# A nanobody against the DNA-binding domain of a methyltransferase-family protein

A tryptophan, flanked in the modelled complex by a tyrosine and several glutamates, marked the binding site on the target, a methylated-DNA-[protein]-cysteine S-methyltransferase DNA binding domain-containing protein from Actinomycetota. Every structure here was computed, and every statement about binding is a prediction from those models, not a measurement.

Target sequence: MKRAPTSSVGLAVRAGRRTGPTPYARAVLDVVDRIPPGRVLTYGDVAELMGRGSPRTVGAVLSEHGREVPWQRVVQASGRPAEPYLREALVLLVEEGCPVQGERVDLAAARWDGQDSTGGR

Starting nanobody (VHH): QVQLQESGGGLVQAGGSLRLSCAASGNSIRRYILGWYRQAPGKERELVASISIDRSTDYADSVKGRFTISRDNAKNTVYLQMNSLKPEDTAVYYCAAFSPPRPPGGKYGPDDYDYWGQGTQVTVSS

Residues are numbered sequentially along each chain, not by an antibody scheme. In the starting binder, CDR3 laid Pro100 and Pro101 against target Trp71. CDR2 met target Glu88, Val91 and Leu92, while Arg30 in CDR1 formed salt bridges with target Glu95 and Glu96. Each round mutated the working design, the best so far, and was compared with it.

## Contacts with target Glu68, Tyr85 and Glu88

Round 1 combined p.Asn27Asp, p.Ser52Asp and p.Tyr115Arg, and ranked lower. Binder Ser52 had hydrogen-bonded to target Glu88, and binder Tyr115 to target Glu68, which Asn27 of CDR1 only grazed. The variant could not be placed reliably, but an aspartate facing Glu88 may have replaced attraction with repulsion.

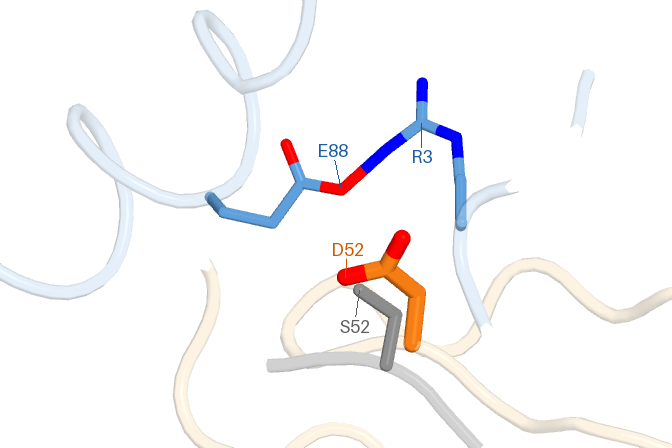
The mutation p.Ser52Asp with target Arg3 and Glu88, showing the old side chain in gray, the new in orange and target residues in blue. Throughout, dashed lines are the polar contacts of just the one model drawn; the discussion ignores those that don't recur across predictions.

In round 2, p.Arg31Asn, p.Phe98Leu and p.Tyr108Phe were predicted to be strongly deleterious. Binder Arg31 had rested on target Leu92, while in CDR3 Tyr108 lay against target Tyr85 and Phe98 brushed it. Every replacement was smaller, so packing may have suffered, although no dependable complex emerged to show this.

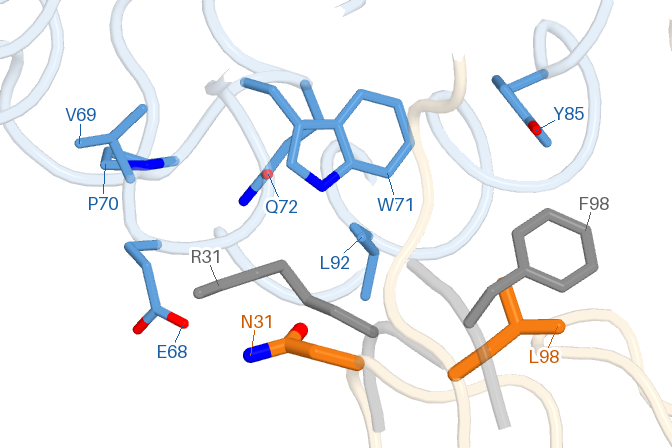
The mutations p.Arg31Asn and p.Phe98Leu, with target Trp71, Tyr85 and Leu92.

Round 3 tested p.Ser52Asn alone, which ranked higher and entered the working design. Binder Asn52 kept the hydrogen bond to target Glu88 and also packed against that residue. The longer, neutral amide probably filled the space better while still donating to the carboxylate.

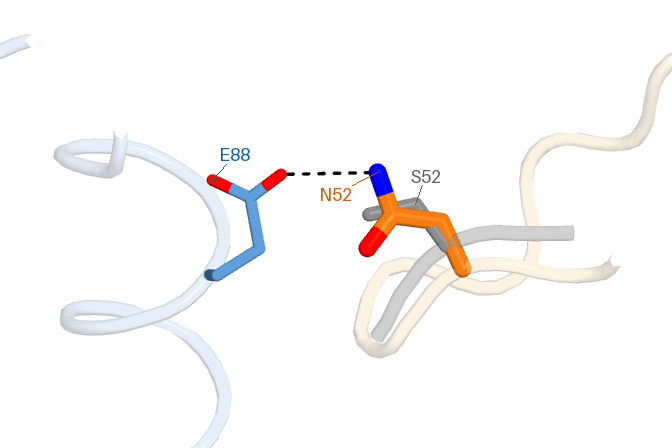
The mutation p.Ser52Asn beside target Glu88.

## The loops around target Trp71 and Arg67

With p.Arg31Lys, p.Asp54Phe and p.Asp112Thr, the round 4 variant was far less likely to bind, by the model. In the working design, binder Arg31 lay against target Pro70, Trp71 and Leu92, binder Asp54 sat near the like-charged target Glu88, and binder Asp112 had no stable partner. Any relief of repulsion at position 54 was apparently outweighed, but the variant's placement was too uncertain to say how.

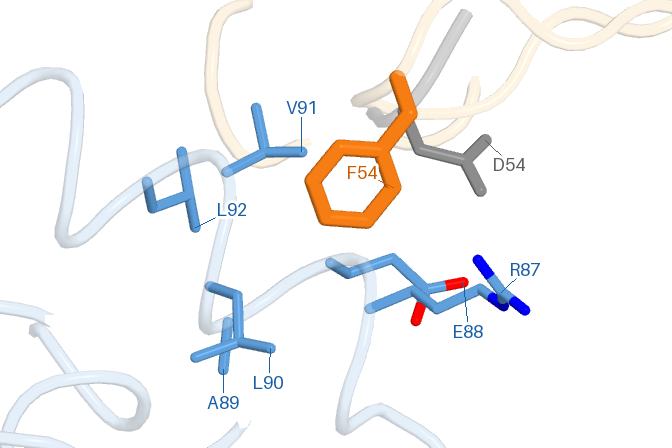
The mutation p.Asp54Phe laid onto the earlier pose, with target Arg87, Glu88 and Val91.

Round 5 introduced p.Arg30Ala, p.Pro101Lys and p.Tyr108Phe, and ranked far lower. Binder Arg30 had paired with target Glu95 and Glu96, binder Pro101 had fitted against target Ser63, Trp71 and Tyr85, and binder Tyr108 had also met Tyr85. No trustworthy arrangement was found. Alanine cannot form salt bridges and lysine is a flexible, charged substitute for proline, so either could have contributed.

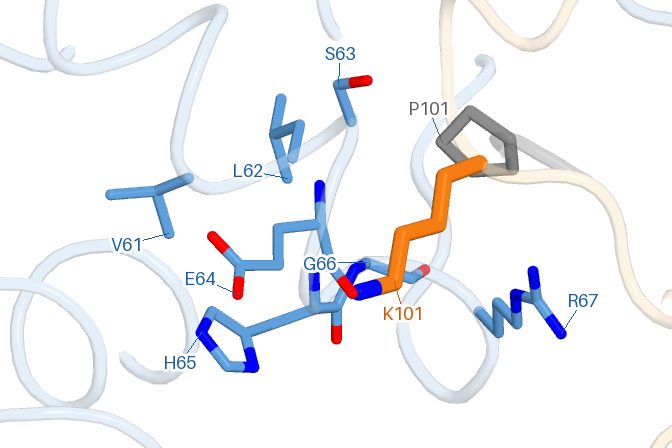
The mutation p.Pro101Lys laid onto the earlier pose, with target Leu62, Ser63, Gly66 and Arg67.

The round 6 set, p.Arg31Asn, p.Tyr32Phe and p.Asp114Arg, was expected to reduce affinity sharply. It shortened binder residue 31, removed the hydroxyl of binder Tyr32, which had bonded to target Glu68, and reversed the charge of binder Asp114, the salt-bridge partner of target Arg67. The new contacts could not be resolved, nor the effects separated.

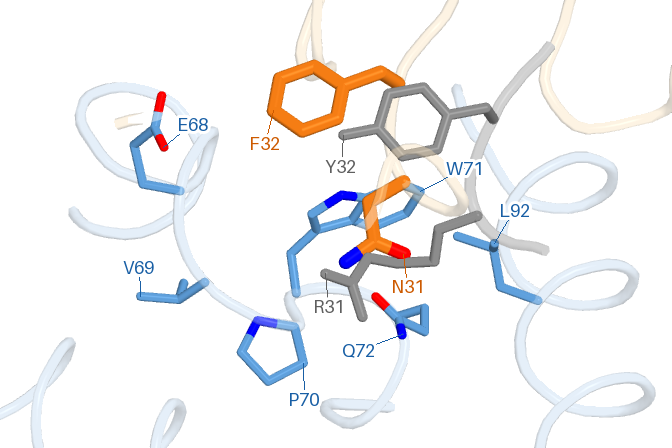
The mutations p.Arg31Asn and p.Tyr32Phe, with target Glu68, Pro70, Trp71 and Leu92.

In round 7, p.Ser99Gln alone was predicted to be harmful. Both residues at this CDR3 position leaned on target Arg67 and bonded to its backbone, but glutamine exchanged a hydrogen bond with target Trp71 for one with target Glu68. Binder Tyr32 lost its own bond to Glu68, while the backbone of binder Arg102 gained one to target Tyr85. The smaller serine seemingly fitted better beside the tryptophan.

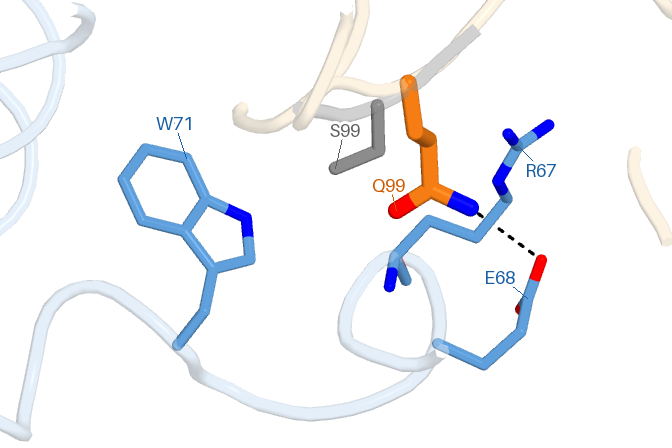
The mutation p.Ser99Gln among target Arg67, Glu68 and Trp71.

## The acidic helix and neighbouring CDR3 contacts

Round 8 brought together p.Asn27Asp, p.Asn52Asp and p.Tyr115Gln, and ranked far lower. Binder Asn52 had bonded to target Glu88, and binder Tyr115 to target Glu68, with binder Asn27 at the margin. The variant's geometry remained uncertain. As in round 1, a carboxylate facing Glu88 was a plausible cause, but the same other positions had changed too.

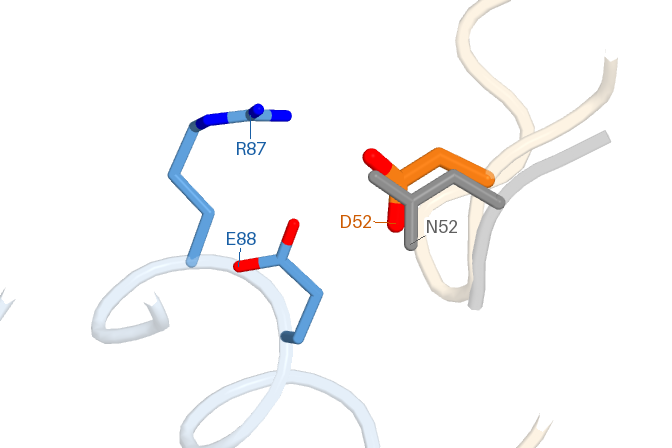
The mutation p.Asn52Asp with target Arg87 and Glu88.

In round 9, p.Arg30Lys, p.Pro101Asp and p.Tyr115Trp made binding far less likely, by the model. No credible complex was obtained. Lysine retained the charge facing target Glu95 and Glu96, but aspartate may have been poorly tolerated where proline had covered target Trp71 and Tyr85. Tryptophan also lacked the hydroxyl available to target Glu68.

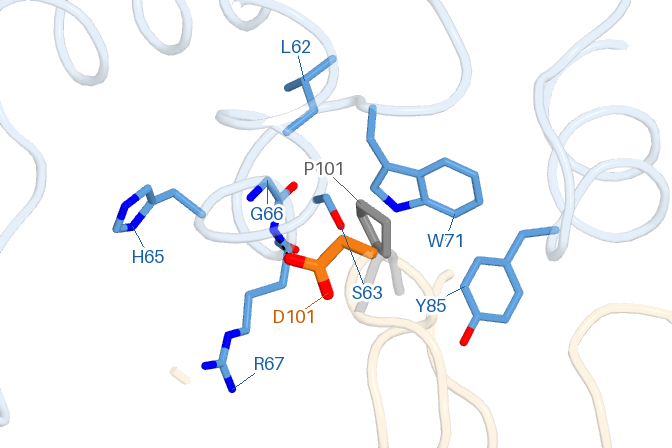
The mutation p.Pro101Asp with target Ser63, Arg67, Trp71 and Tyr85.

Round 10 applied p.Arg30Lys, p.Asp54Tyr and p.Pro103Tyr, a combination predicted to be very harmful. Binder Pro103 had only skimmed target Ser63 and Arg67, whereas binder Arg30 and Asp54 faced the target helix carrying Glu88, Glu95 and Glu96. Lysine's shorter reach or a bulky ring at position 54 might have disturbed that fit, although no reliable structure supported either explanation.

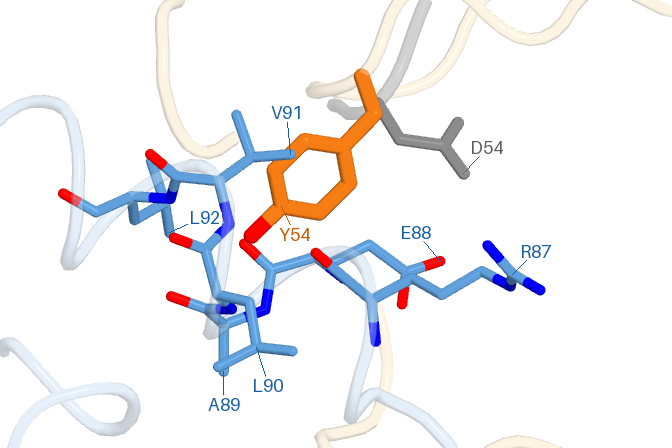
The mutation p.Asp54Tyr laid onto the earlier pose, with target Arg87, Glu88 and Val91.

The round 11 mutations, p.Ile53Leu, p.Ser99Gly and p.Tyr108His, were expected to reduce affinity greatly. Ile53 of CDR2 had nestled against target Glu88 and Leu92. In CDR3, Ser99 had bonded to target Arg67 and Trp71, and Tyr108 had met target Tyr85. Altered branching or a looser loop lacking the serine hydroxyl could have mattered, but the model settled on no convincing placement.

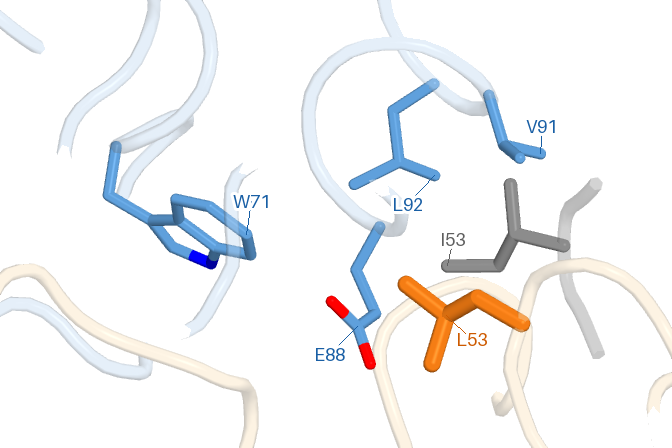
The mutation p.Ile53Leu with target Trp71, Glu88, Val91 and Leu92.

## Binder position 52 and the CDR3 tip

Round 12 made p.Asn52Ser, p.Arg102Lys and p.Tyr108Arg, and ranked lower. Binder Ser52 still bonded to target Glu88 but no longer packed against it. In CDR3, Lys102 sat near the like-charged target Arg67, which the arginine had only grazed, and Arg108 gave up the contact with target Tyr85. The binder shifted, bringing its Ile33 and Phe98 onto Tyr85. Given round 3, the return to serine probably contributed to the decline.

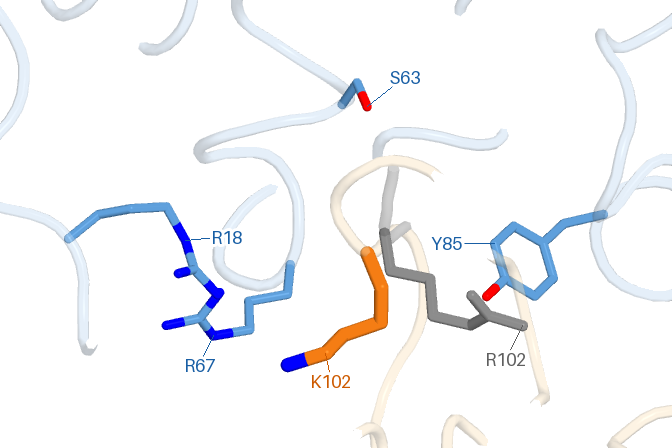
The mutation p.Arg102Lys with target Ser63, Arg67 and Tyr85, the old binder laid onto the new pose.

On its own in round 13, p.Asn52Arg was predicted to be strongly deleterious. The hydrogen bond and packing with target Glu88 gave way to a like-charge approach to target Arg87. The binder moved, and its Arg31 left target Trp71. Arginine appeared too long, and its charge ill suited, for this position.

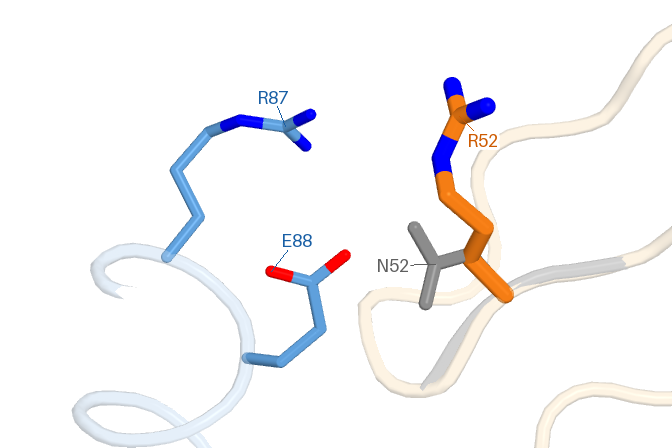
The mutation p.Asn52Arg with target Arg87 and Glu88, the old binder laid onto the new pose.

Round 14 paired p.Asn52Arg with p.Pro103Tyr and also ranked far lower. Binder Arg52 now formed a salt bridge with target Glu88 but remained near target Arg87, while binder Tyr103 merely brushed target Ser63. Binder Arg30 and Arg31 lost their packing on target Glu96 and Trp71, respectively. The salt bridge apparently could not compensate, and the working design still carried only p.Ser52Asn.

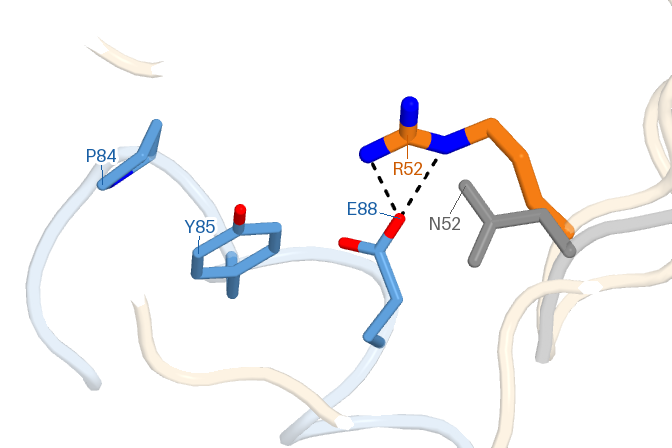
The mutation p.Asn52Arg with target Pro84, Tyr85 and Glu88.

## The aromatic patch and its rim

In round 15, p.Arg31Tyr, p.Pro100Ile and p.Pro103Asp were predicted to be beneficial and were carried forward. Binder Ile100 preserved proline's backbone hydrogen bond to target Trp71 and its packing on Trp71 and Tyr85, and also reached target Glu88. Binder Tyr31 only grazed target Gln72 and Leu92, giving up arginine's packing, and binder Asp103 stayed peripheral. As the binder shifted, its Gln1 and Tyr32 lost hydrogen bonds to target Glu68, and its Arg30 moved clear of the like-charged target Arg73. Broader packing by isoleucine may have helped, but no variant isolated it.

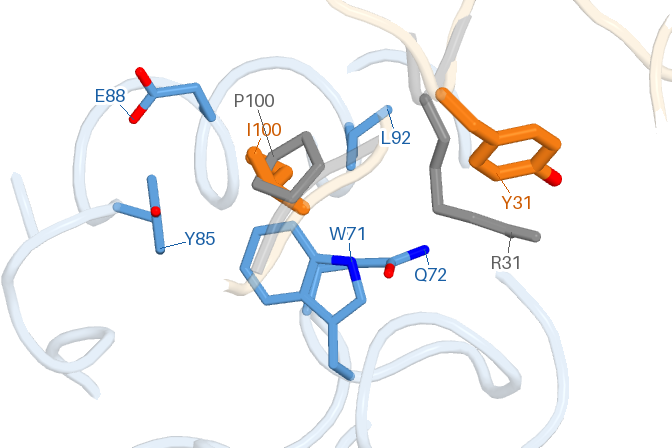
The mutations p.Pro100Ile and p.Arg31Tyr with target Trp71, Tyr85, Glu88 and Leu92, the old binder laid onto the new pose.

Round 16 added p.Pro104Val and p.Tyr108Arg, which together were expected to enhance affinity and were retained. Binder Pro104 and Tyr108 had made only glancing contact with target Ser63 and Tyr85, respectively, and neither replacement engaged the target consistently. The contacts did not explain the gain.

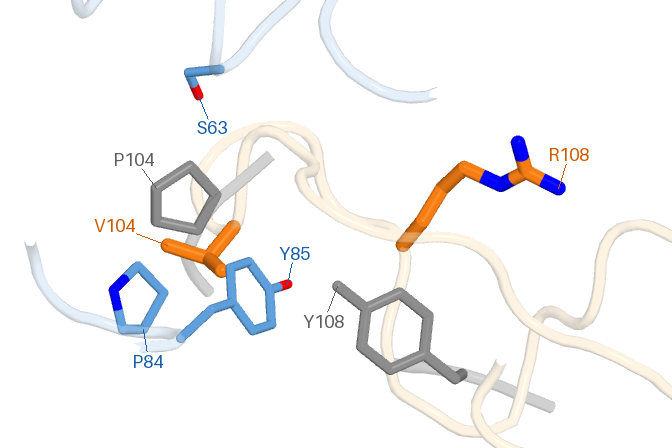
The mutations p.Pro104Val and p.Tyr108Arg, with target Ser63, Pro84 and Tyr85.

## The interface as a whole

The best design came from round 16 and carried p.Arg31Tyr, p.Ser52Asn, p.Pro100Ile, p.Pro103Asp, p.Pro104Val and p.Tyr108Arg. It ranked far higher than the starting nanobody, and its interface was predicted with confidence.

Final sequence: QVQLQESGGGLVQAGGSLRLSCAASGNSIRYYILGWYRQAPGKERELVASINIDRSTDYADSVKGRFTISRDNAKNTVYLQMNSLKPEDTAVYYCAAFSIPRDVGGKRGPDDYDYWGQGTQVTVSS

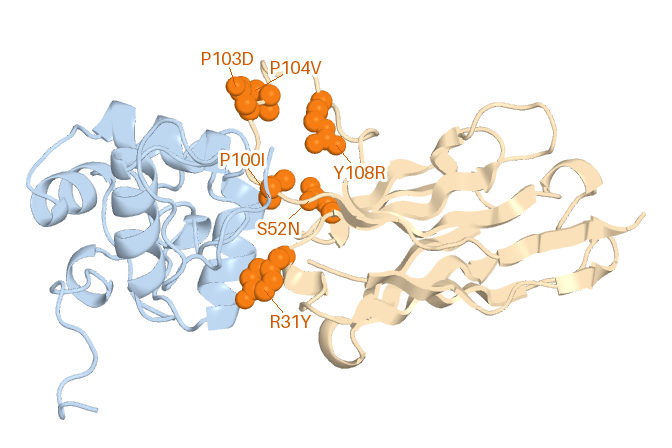
The whole final complex, with the target pale blue, the binder pale orange and side chains that differ from the start as orange spheres.

The predictions favored a binder that covered target Trp71 and Tyr85 with nonpolar side chains, here Ile100 and Pro101, with a backbone hydrogen bond to Trp71 and a small serine at binder position 99 against target Arg67. Along the acidic helix, the clearest preference was for a neutral asparagine at binder position 52, facing target Glu88. The favored design also kept its Arg30 paired with target Glu95 and Glu96, its hydrophobic Ile53 against target Val91 and Leu92, and its Asp54, which ended in a salt bridge with target Arg87. Those residues and Pro101 were mutated only in combinations, so their individual importance remained an inference.

The predictions disfavored arginine at binder position 52 and glutamine at 99 and, less certainly, aspartate at 52, charged residues at 101 and aromatic rings at 54. Hydrogen bonds to target Glu68 and close packing by binder positions 31 and 108 appeared dispensable in the best-ranked design.